Edits to a minibinder against a bacterial nitroreductase domain-containing protein

The binder covered a patch of helix and loop on a bacterial nitroreductase domain-containing protein, where exposed hydrophobic side chains lay among charged and polar ones. All structures and binding changes described here were computed by a model, and none was observed in an experiment.

Target sequence: MELQAVMEKRRSIRNYNPERKVTKEQLEELIKAASYAPSWKNLQTSRYYCVLSENAVKELREKCLPEFNQANSEGAGAYIVTTFVKGMVGFDKNTGSPVNEAGDGWGYYDLGLQNDNLLLKAAELGLDTLVMGIRDGEALRELLNIPDSENVVSVIAVGHRGQEPPERPKRKELDAVAKFI

Starting binder, a 94-residue minibinder: SREEFEENMRELREILRRFRRGDRRHKSFIEYINIMWRLFKLLGLADFAQDYIRDILQKSGIWNVEPLEEYRRFVKKAKGMSLEERKRLFRELQ

The two are predicted to dock like this:
Amino acid sequence: MELQAVMEKRRSIRNYNPERKVTKEQLEELIKAASYAPSWKNLQTSRYYCVLSENAVKELREKCLPEFNQANSEGAGAYIVTTFVKGMVGFDKNTGSPVNEAGDGWGYYDLGLQNDNLLLKAAELGLDTLVMGIRDGEALRELLNIPDSENVVSVIAVGHRGQEPPERPKRKELDAVAKFI
Amino acid sequence: SREEFEENMRELREILRRFRRGDRRHKSFIEYINIMWRLFKLLGLADFAQDYIRDILQKSGIWNVEPLEEYRRFVKKAKGMSLEERKRLFRELQ
Repeated sequence: MELQAVMEKRRSIRNYNPERKVTKEQLEELIKAASYAPSWKNLQTSRYYCVLSENAVKELREKCLPEFNQANSEGAGAYIVTTFVKGMVGFDKNTGSPVNEAGDGWGYYDLGLQNDNLLLKAAELGLDTLVMGIRDGEALRELLNIPDSENVVSVIAVGHRGQEPPERPKRKELDAVAKFI
Repeated sequence: SREEFEENMRELREILRRFRRGDRRHKSFIEYINIMWRLFKLLGLADFAQDYIRDILQKSGIWNVEPLEEYRRFVKKAKGMSLEERKRLFRELQ
């Protein structure tokens, strides 16, 4: 499948078919695809907590997601919780000081590059996803034993669409987001 | 039920009081979202859930309490309306 077709296929999916499962091997392929993204000085600070057993999926949904995201991701076969190691990308190794005003923003930046690869790879494999930024970070830390050295960012539902999504939202015109000099 | 509605309204007033006193924890925002989700369901407005969440996030999430309070005023007013009037009022709020 060509890259353009994959980019067009990827949608945020809020209706899942619970009868279609997600395998560990599929999740491994997603994480491998994510790892092709560049990172600040190749520090590779992005971390993934893959939840795929039936009981663990249910427990995460019920304990760690607000009710609207429980509804949006019900029937998904798996969740991937995304984090990054704090104070590394964007920081001076010797002094521990930020190299510029972004600081840990570079950790979020590197994670975002990886996660978009992850989402595109999912679409190529015939999987569907939803990135959820409204989630209980403390409940996730407790459930998954996520260390304090990491910033919890998102929960990605992974599954198979139960129905087609509505029309793709309109994008801004090119001149609203780009300037050529 | 009326009882469920009133309980969620009490919870809503309490969480908004916490925000006005400086609470900015993400967990508290989740509490607010859950309360509003339940109130929208009780008012027959479940289909608008994504719209109100998007609207709140665009208006500053928890950093400005006034949009959160505006939604409290909306649900209080909407309780006394028909479903079609509630939908119309919500669209005006958007």

On the target, Glu67, Phe68, Ala71 and Asn72 were helical, while Pro66, Ile134, Arg135 and Asp136 lay in loops. The binder met them with its second helix (His26, Lys27, Ile30, Ile33, Asn34, Trp37 and Arg38) and its third (Gln50 and Ile53). Each trial edited the best design so far, called the reference. Edits always refer to binder positions.

Trial 1. W37Y/Q50D was predicted to improve binding. In helix 2, Trp37 had packed against the target's Glu67, Phe68 and Ala71, and the smaller tyrosine kept the first two. In helix 3, Asp50 preserved the hydrogen bond that glutamine had made to the target's Asn72 and added a salt bridge to its loop residue Arg14. The binder's Arg38 stopped packing against Glu67. This trial alone could not apportion the gain between the edits, and both were carried forward.

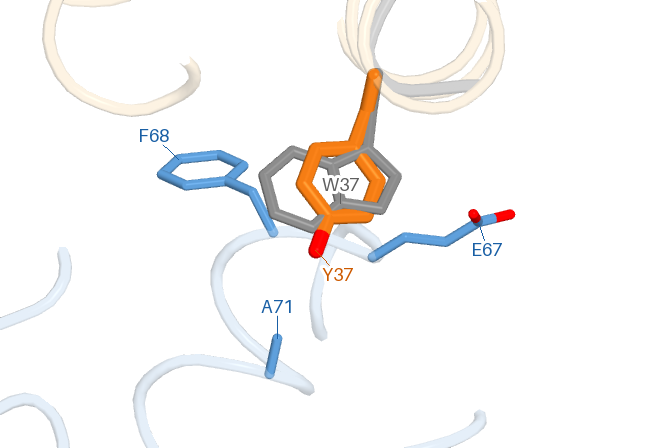
W37Y beside the target's Glu67, Phe68 and Ala71, with the old side chain in gray, the new one in orange and target residues in blue. In every panel, a dashed line is a polar contact in that particular model; the discussion ignores those that don't recur across predictions.

Trial 2. K41M was far inferior by the score. Lys41, in helix 2, had only grazed the target's Glu67, yet with methionine the complex could not be modelled reliably. A positive charge near that carboxylate may have mattered more than the slight contact suggested. The reference stood.

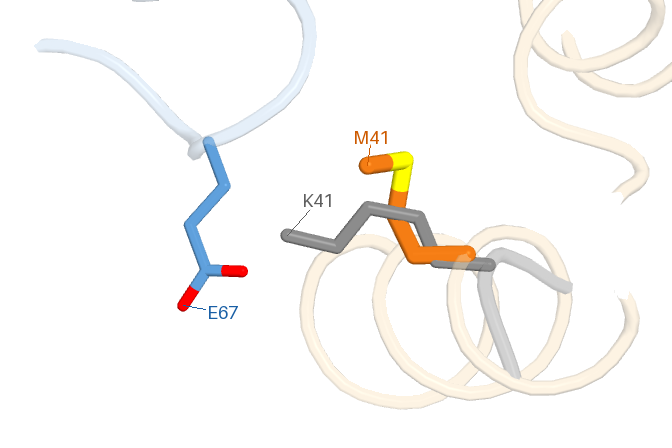
K41M with the target's Glu67.

Trial 3. D50N was expected to enhance affinity and became the reference. Asparagine gave up the salt bridge to the target's Arg14 but kept the hydrogen bond to Asn72, and the binder's Arg38 packed against Glu67 again. The salt bridge was evidently dispensable. A neutral amide of the same length may have served Asn72 without the cost of stripping water from a charge.

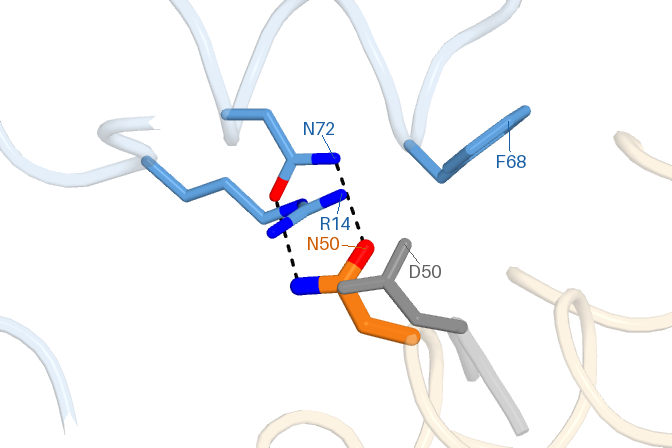
D50N among the target's Arg14, Phe68 and Asn72.

Trial 4. F29D was predicted to impair binding severely and was dropped. Phe29, in helix 2, had made only marginal contact with the target's Ile134, and the aspartate variant had no dependable pose. A carboxylate is a poor neighbour for isoleucine, and the lost ring may also have supported the binder's own fold.

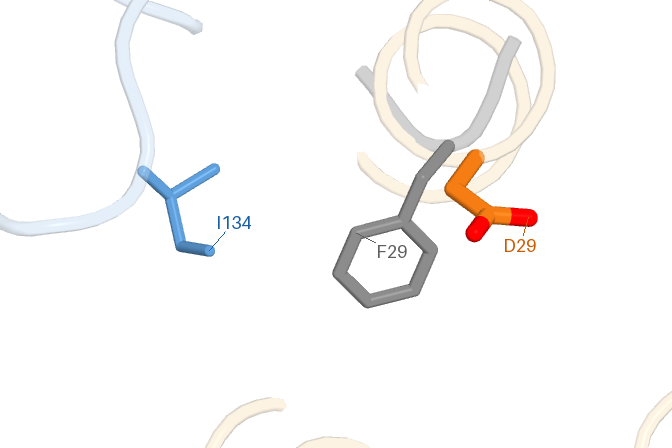
F29D with the target's Ile134.

Trial 5. With N50Y, the binder was predicted to bind much worse. Tyrosine lost the hydrogen bond to the target's Asn72 and merely brushed Arg14. Farther off, the binder's His26 left Ile134 and Lys27 lost its salt bridge to Asp136, while Leu57 came to rest against Ile134. The bulky ring seemed to have shifted the binder on the target, and Asn50 was retained.

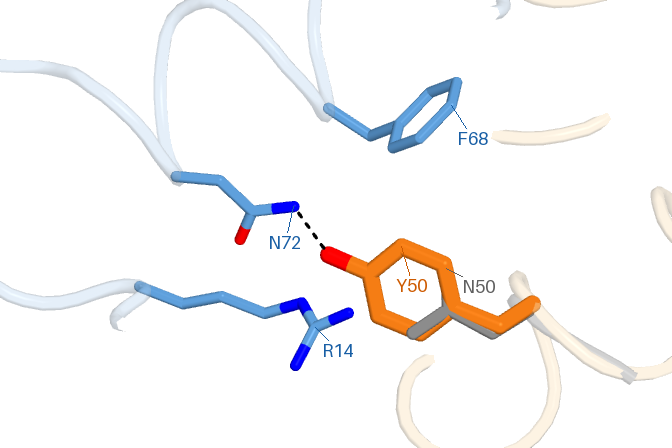
N50Y near the target's Arg14, Phe68 and Asn72, with the old binder superimposed on the new pose.

Trial 6. I30L/Y37R was expected to reduce affinity sharply and was set aside. Ile30 had packed against the target's Pro66, Arg135 and Asp136, and Tyr37 against Glu67 and Phe68. The variant could not be placed with confidence, so its contacts were unknown. Leucine's different branching might have fitted the loops poorly, or arginine might have been an inadequate substitute for a ring against Phe68, but the effects could not be separated.

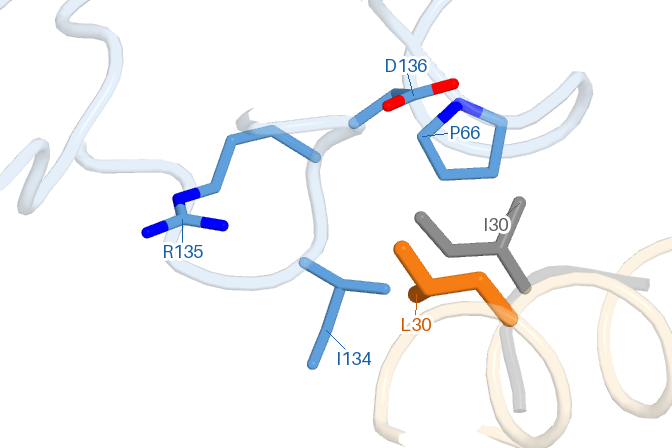
I30L near the target's Pro66, Ile134, Arg135 and Asp136, with the variant superimposed on the earlier design's pose.

Trial 7. By the score, N50L was greatly inferior. Leucine, close to asparagine in size, packed against the target's Arg14 and Phe68 but could not hydrogen-bond to Asn72. The binder's Arg38 also lost its packing on Glu67. Hydrophobic contact apparently did not make up for the polar one, and the reference was unchanged.

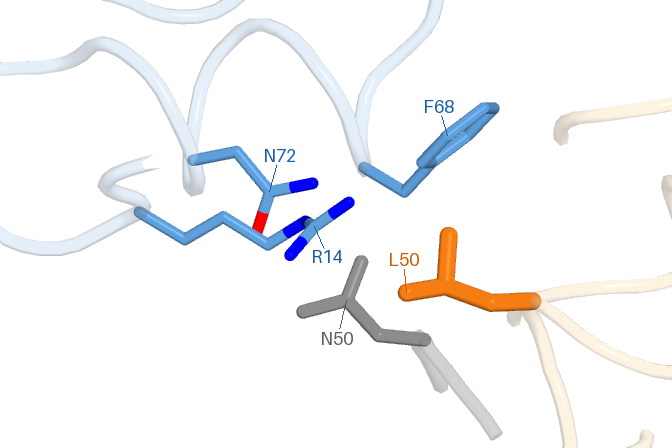
N50L among the target's Arg14, Phe68 and Asn72.

Trial 8. N50E was predicted to bind far worse and was not kept. Glutamate formed a salt bridge to the target's Arg14 in place of the hydrogen bond to Asn72. The binder's His26 lost both its packing on Ile134 and its hydrogen bond to the Arg135 backbone. Length alone seemed an unlikely cause, since glutamine had reached Asn72. Tyrosine, leucine and glutamate had all lost that bond, which suggested that it helped hold the binder in register.

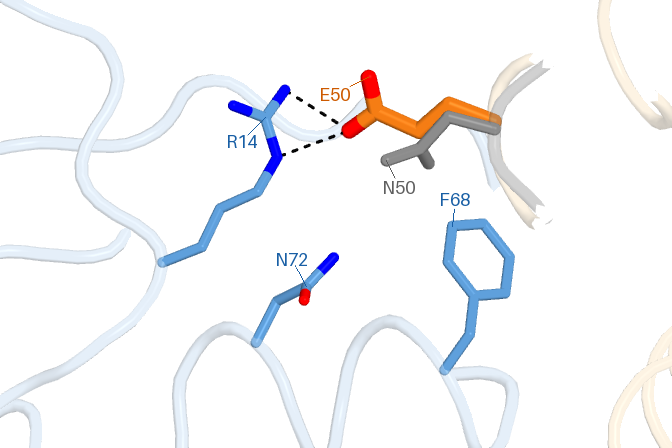
N50E near the target's Arg14, Phe68 and Asn72, with the old binder overlaid on the new pose.

Trial 9. N8L was superior by the score and was carried forward. Position 8 lay in helix 1, and neither residue had a persistent contact with the target, so the interface did not explain the gain. Leucine favors helices more than asparagine does and may have steadied the binder's fold.

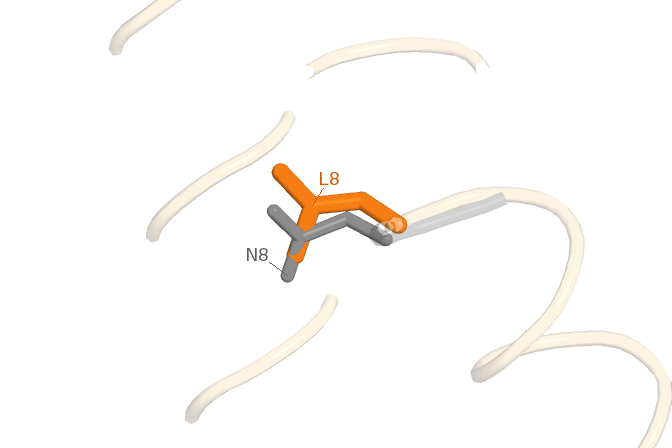
N8L, with no target residue close enough to draw.

Trial 10. A large loss of affinity was expected for H26R/I30N, which was discarded. His26 had packed on the target's Ile134 and hydrogen-bonded to the Arg135 backbone, while Ile30 had lain against Pro66, Arg135 and Asp136. No reliable pose emerged for the variant. A long charged side chain at 26 or a polar one at 30 could each have disturbed this close fit against the loops, and neither was tested alone.

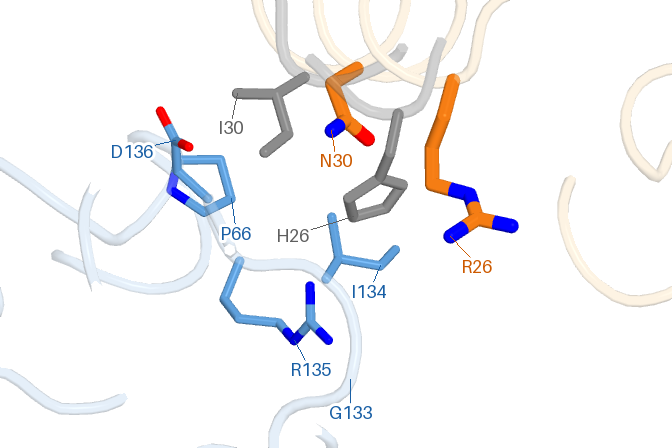
I30N and H26R with the target's Pro66, Gly133, Ile134, Arg135 and Asp136.

Trial 11. A49L was predicted to impair binding. Ala49, in helix 3, had made no lasting target contact, whereas leucine packed on the target's Phe68. The binder's Phe29 gained packing on Ile134, and Asn34 lost its contact with Pro66. The extra bulk may have crowded Phe68, already covered by the binder's Ile33, Tyr37 and Ile53. Alanine stayed.

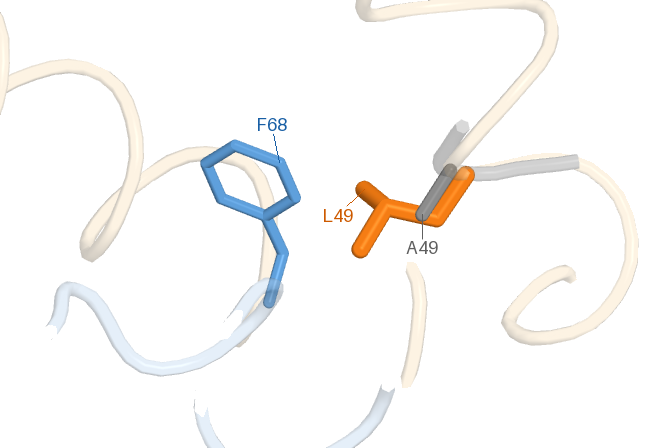
A49L with the target's Phe68.

Trial 12. The I33T variant was predicted to bind better and became the reference. Threonine, also beta-branched but smaller and more polar, kept this helix 2 position packed against the target's Phe68. The binder's Phe29 settled onto Ile134, and Asn34 left Pro66. Those same shifts had accompanied A49L, so they could not by themselves explain the gain. Less bulk beside Phe68 may have allowed a better fit.

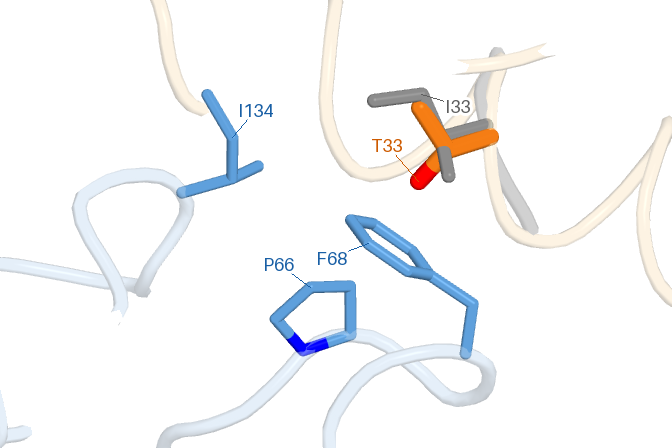
I33T near the target's Pro66, Phe68 and Ile134.

Trial 13. F29N proved far inferior by the score and was dropped. Phe29 had by then been packing on the target's Ile134, and asparagine made no stable target contact. The binder's His26 also left Ile134, and its Arg54 came close to the like-charged Arg14 of the target. Together with F29D, this suggested that the position needed hydrophobic bulk, since a neutral polar residue also fared badly.

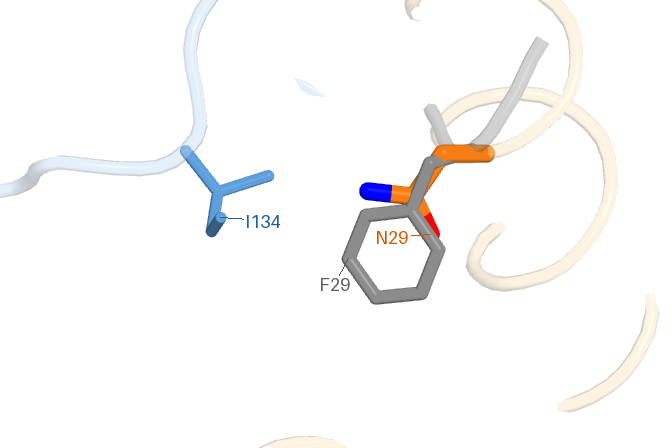
F29N with the target's Ile134.

Trial 14. K27S/Y37L was predicted to impair binding greatly, leaving the reference as it was. Serine removed the charge that had paired with the target's Asp136, and leucine replaced the ring that had covered Glu67 and Phe68. The variant's pose was too uncertain to read, and either loss could have been responsible.

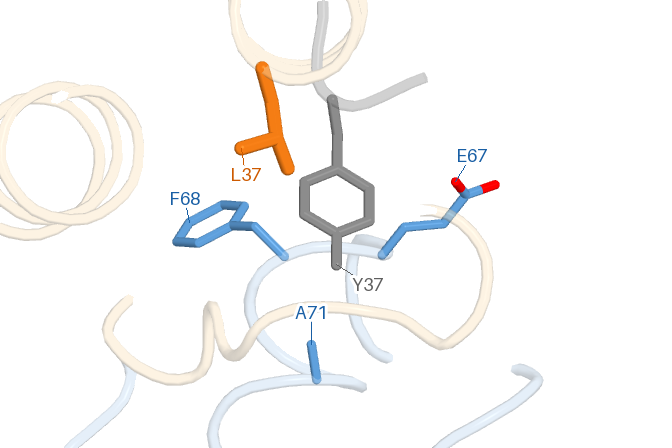
Y37L near the target's Glu67, Phe68 and Ala71, with the variant overlaid on the earlier design's pose.

Trial 15. The reversion Y37W was expected to reduce affinity. Tryptophan kept contact with the target's Glu67 and Phe68 and reached Ala71 again, but the binder's Arg38 lost its packing on Glu67. The larger ring apparently fitted less well despite touching more of the target. Tyr37 was retained, and this single edit suggested that it had contributed in trial 1.

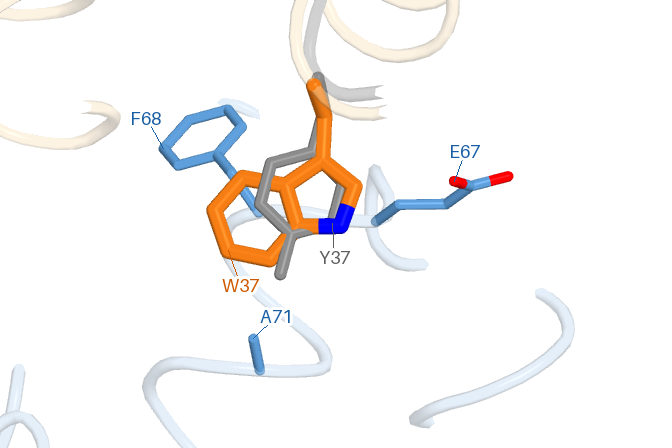
Y37W beside the target's Glu67, Phe68 and Ala71.

Trial 16. E11Q was predicted to leave binding about the same and was not adopted. Neither glutamate nor glutamine at this helix 1 position engaged the target steadily, which was consistent with the charge mattering little.

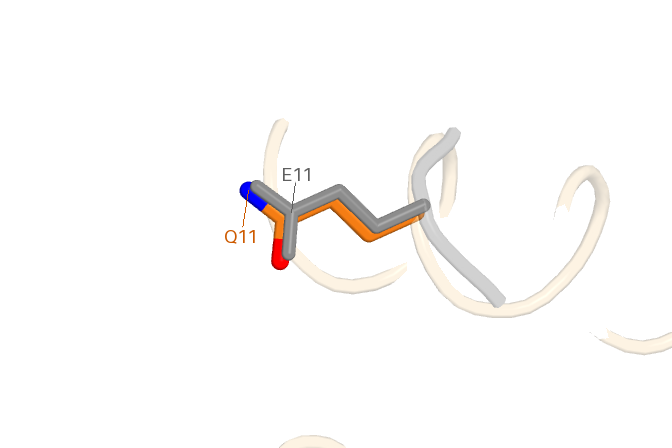
E11Q, with no target residue within drawing range.

Trial 17. K27R was roughly level with the reference by the score. Arginine preserved the salt bridge to the target's Asp136, added another to the helical Glu138 and packed against both. The extra contacts brought no clear predicted benefit, perhaps because exposed ion pairs compete with water. Lys27 stayed.

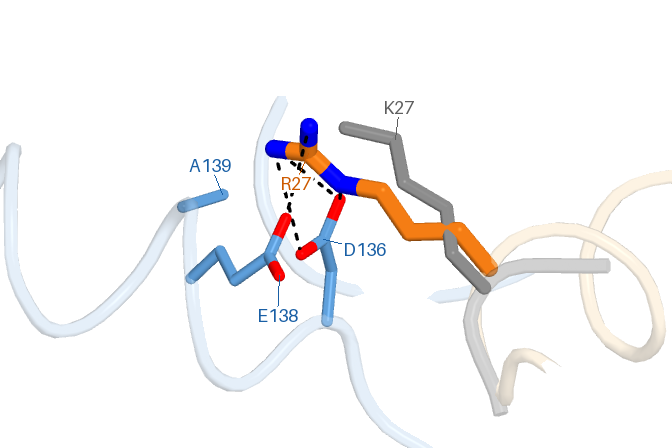
K27R near the target's Asp136, Glu138 and Ala139.

The best design was the one from trial 12, carrying N8L/I33T/W37Y/Q50N relative to the start. It was predicted to bind far better than the starting binder, with a confidently modelled interface.

Final binder: SREEFEELMRELREILRRFRRGDRRHKSFIEYTNIMYRLFKLLGLADFANDYIRDILQKSGIWNVEPLEEYRRFVKKAKGMSLEERKRLFRELQ

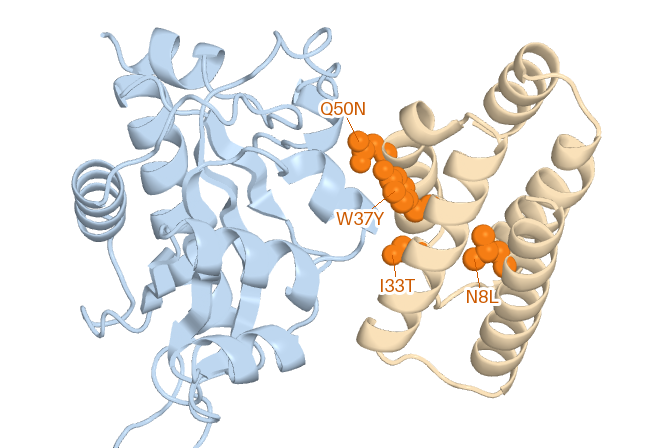
The whole final complex, with the target in pale blue, the binder in pale orange and side chains that differ from the start as orange spheres.

Against this target, the predictions favored covering Phe68 without crowding it: threonine at binder position 33, tyrosine over tryptophan at 37, isoleucine at 53 and alanine over leucine at 49. At 50 they favored a hydrogen-bond partner for the target's Asn72, preferably asparagine. Exchanging that bond for hydrophobic packing or a salt bridge to Arg14 was heavily penalized.

At the target's loops, the predictions favored keeping the binder's Phe29 against Ile134 and avoiding small polar replacements. His26 and Ile30 also carried this side of the modelled interface, although they were changed only in paired edits. Lysine or arginine at 27 served equally well opposite Asp136. The target's Glu67 was held by the binder's Asn34 through a backbone hydrogen bond and by Arg38 through a salt bridge, with Lys41 best left in place nearby. Away from the interface, leucine was preferred to asparagine at 8. Added contacts alone were a poor guide to predicted binding.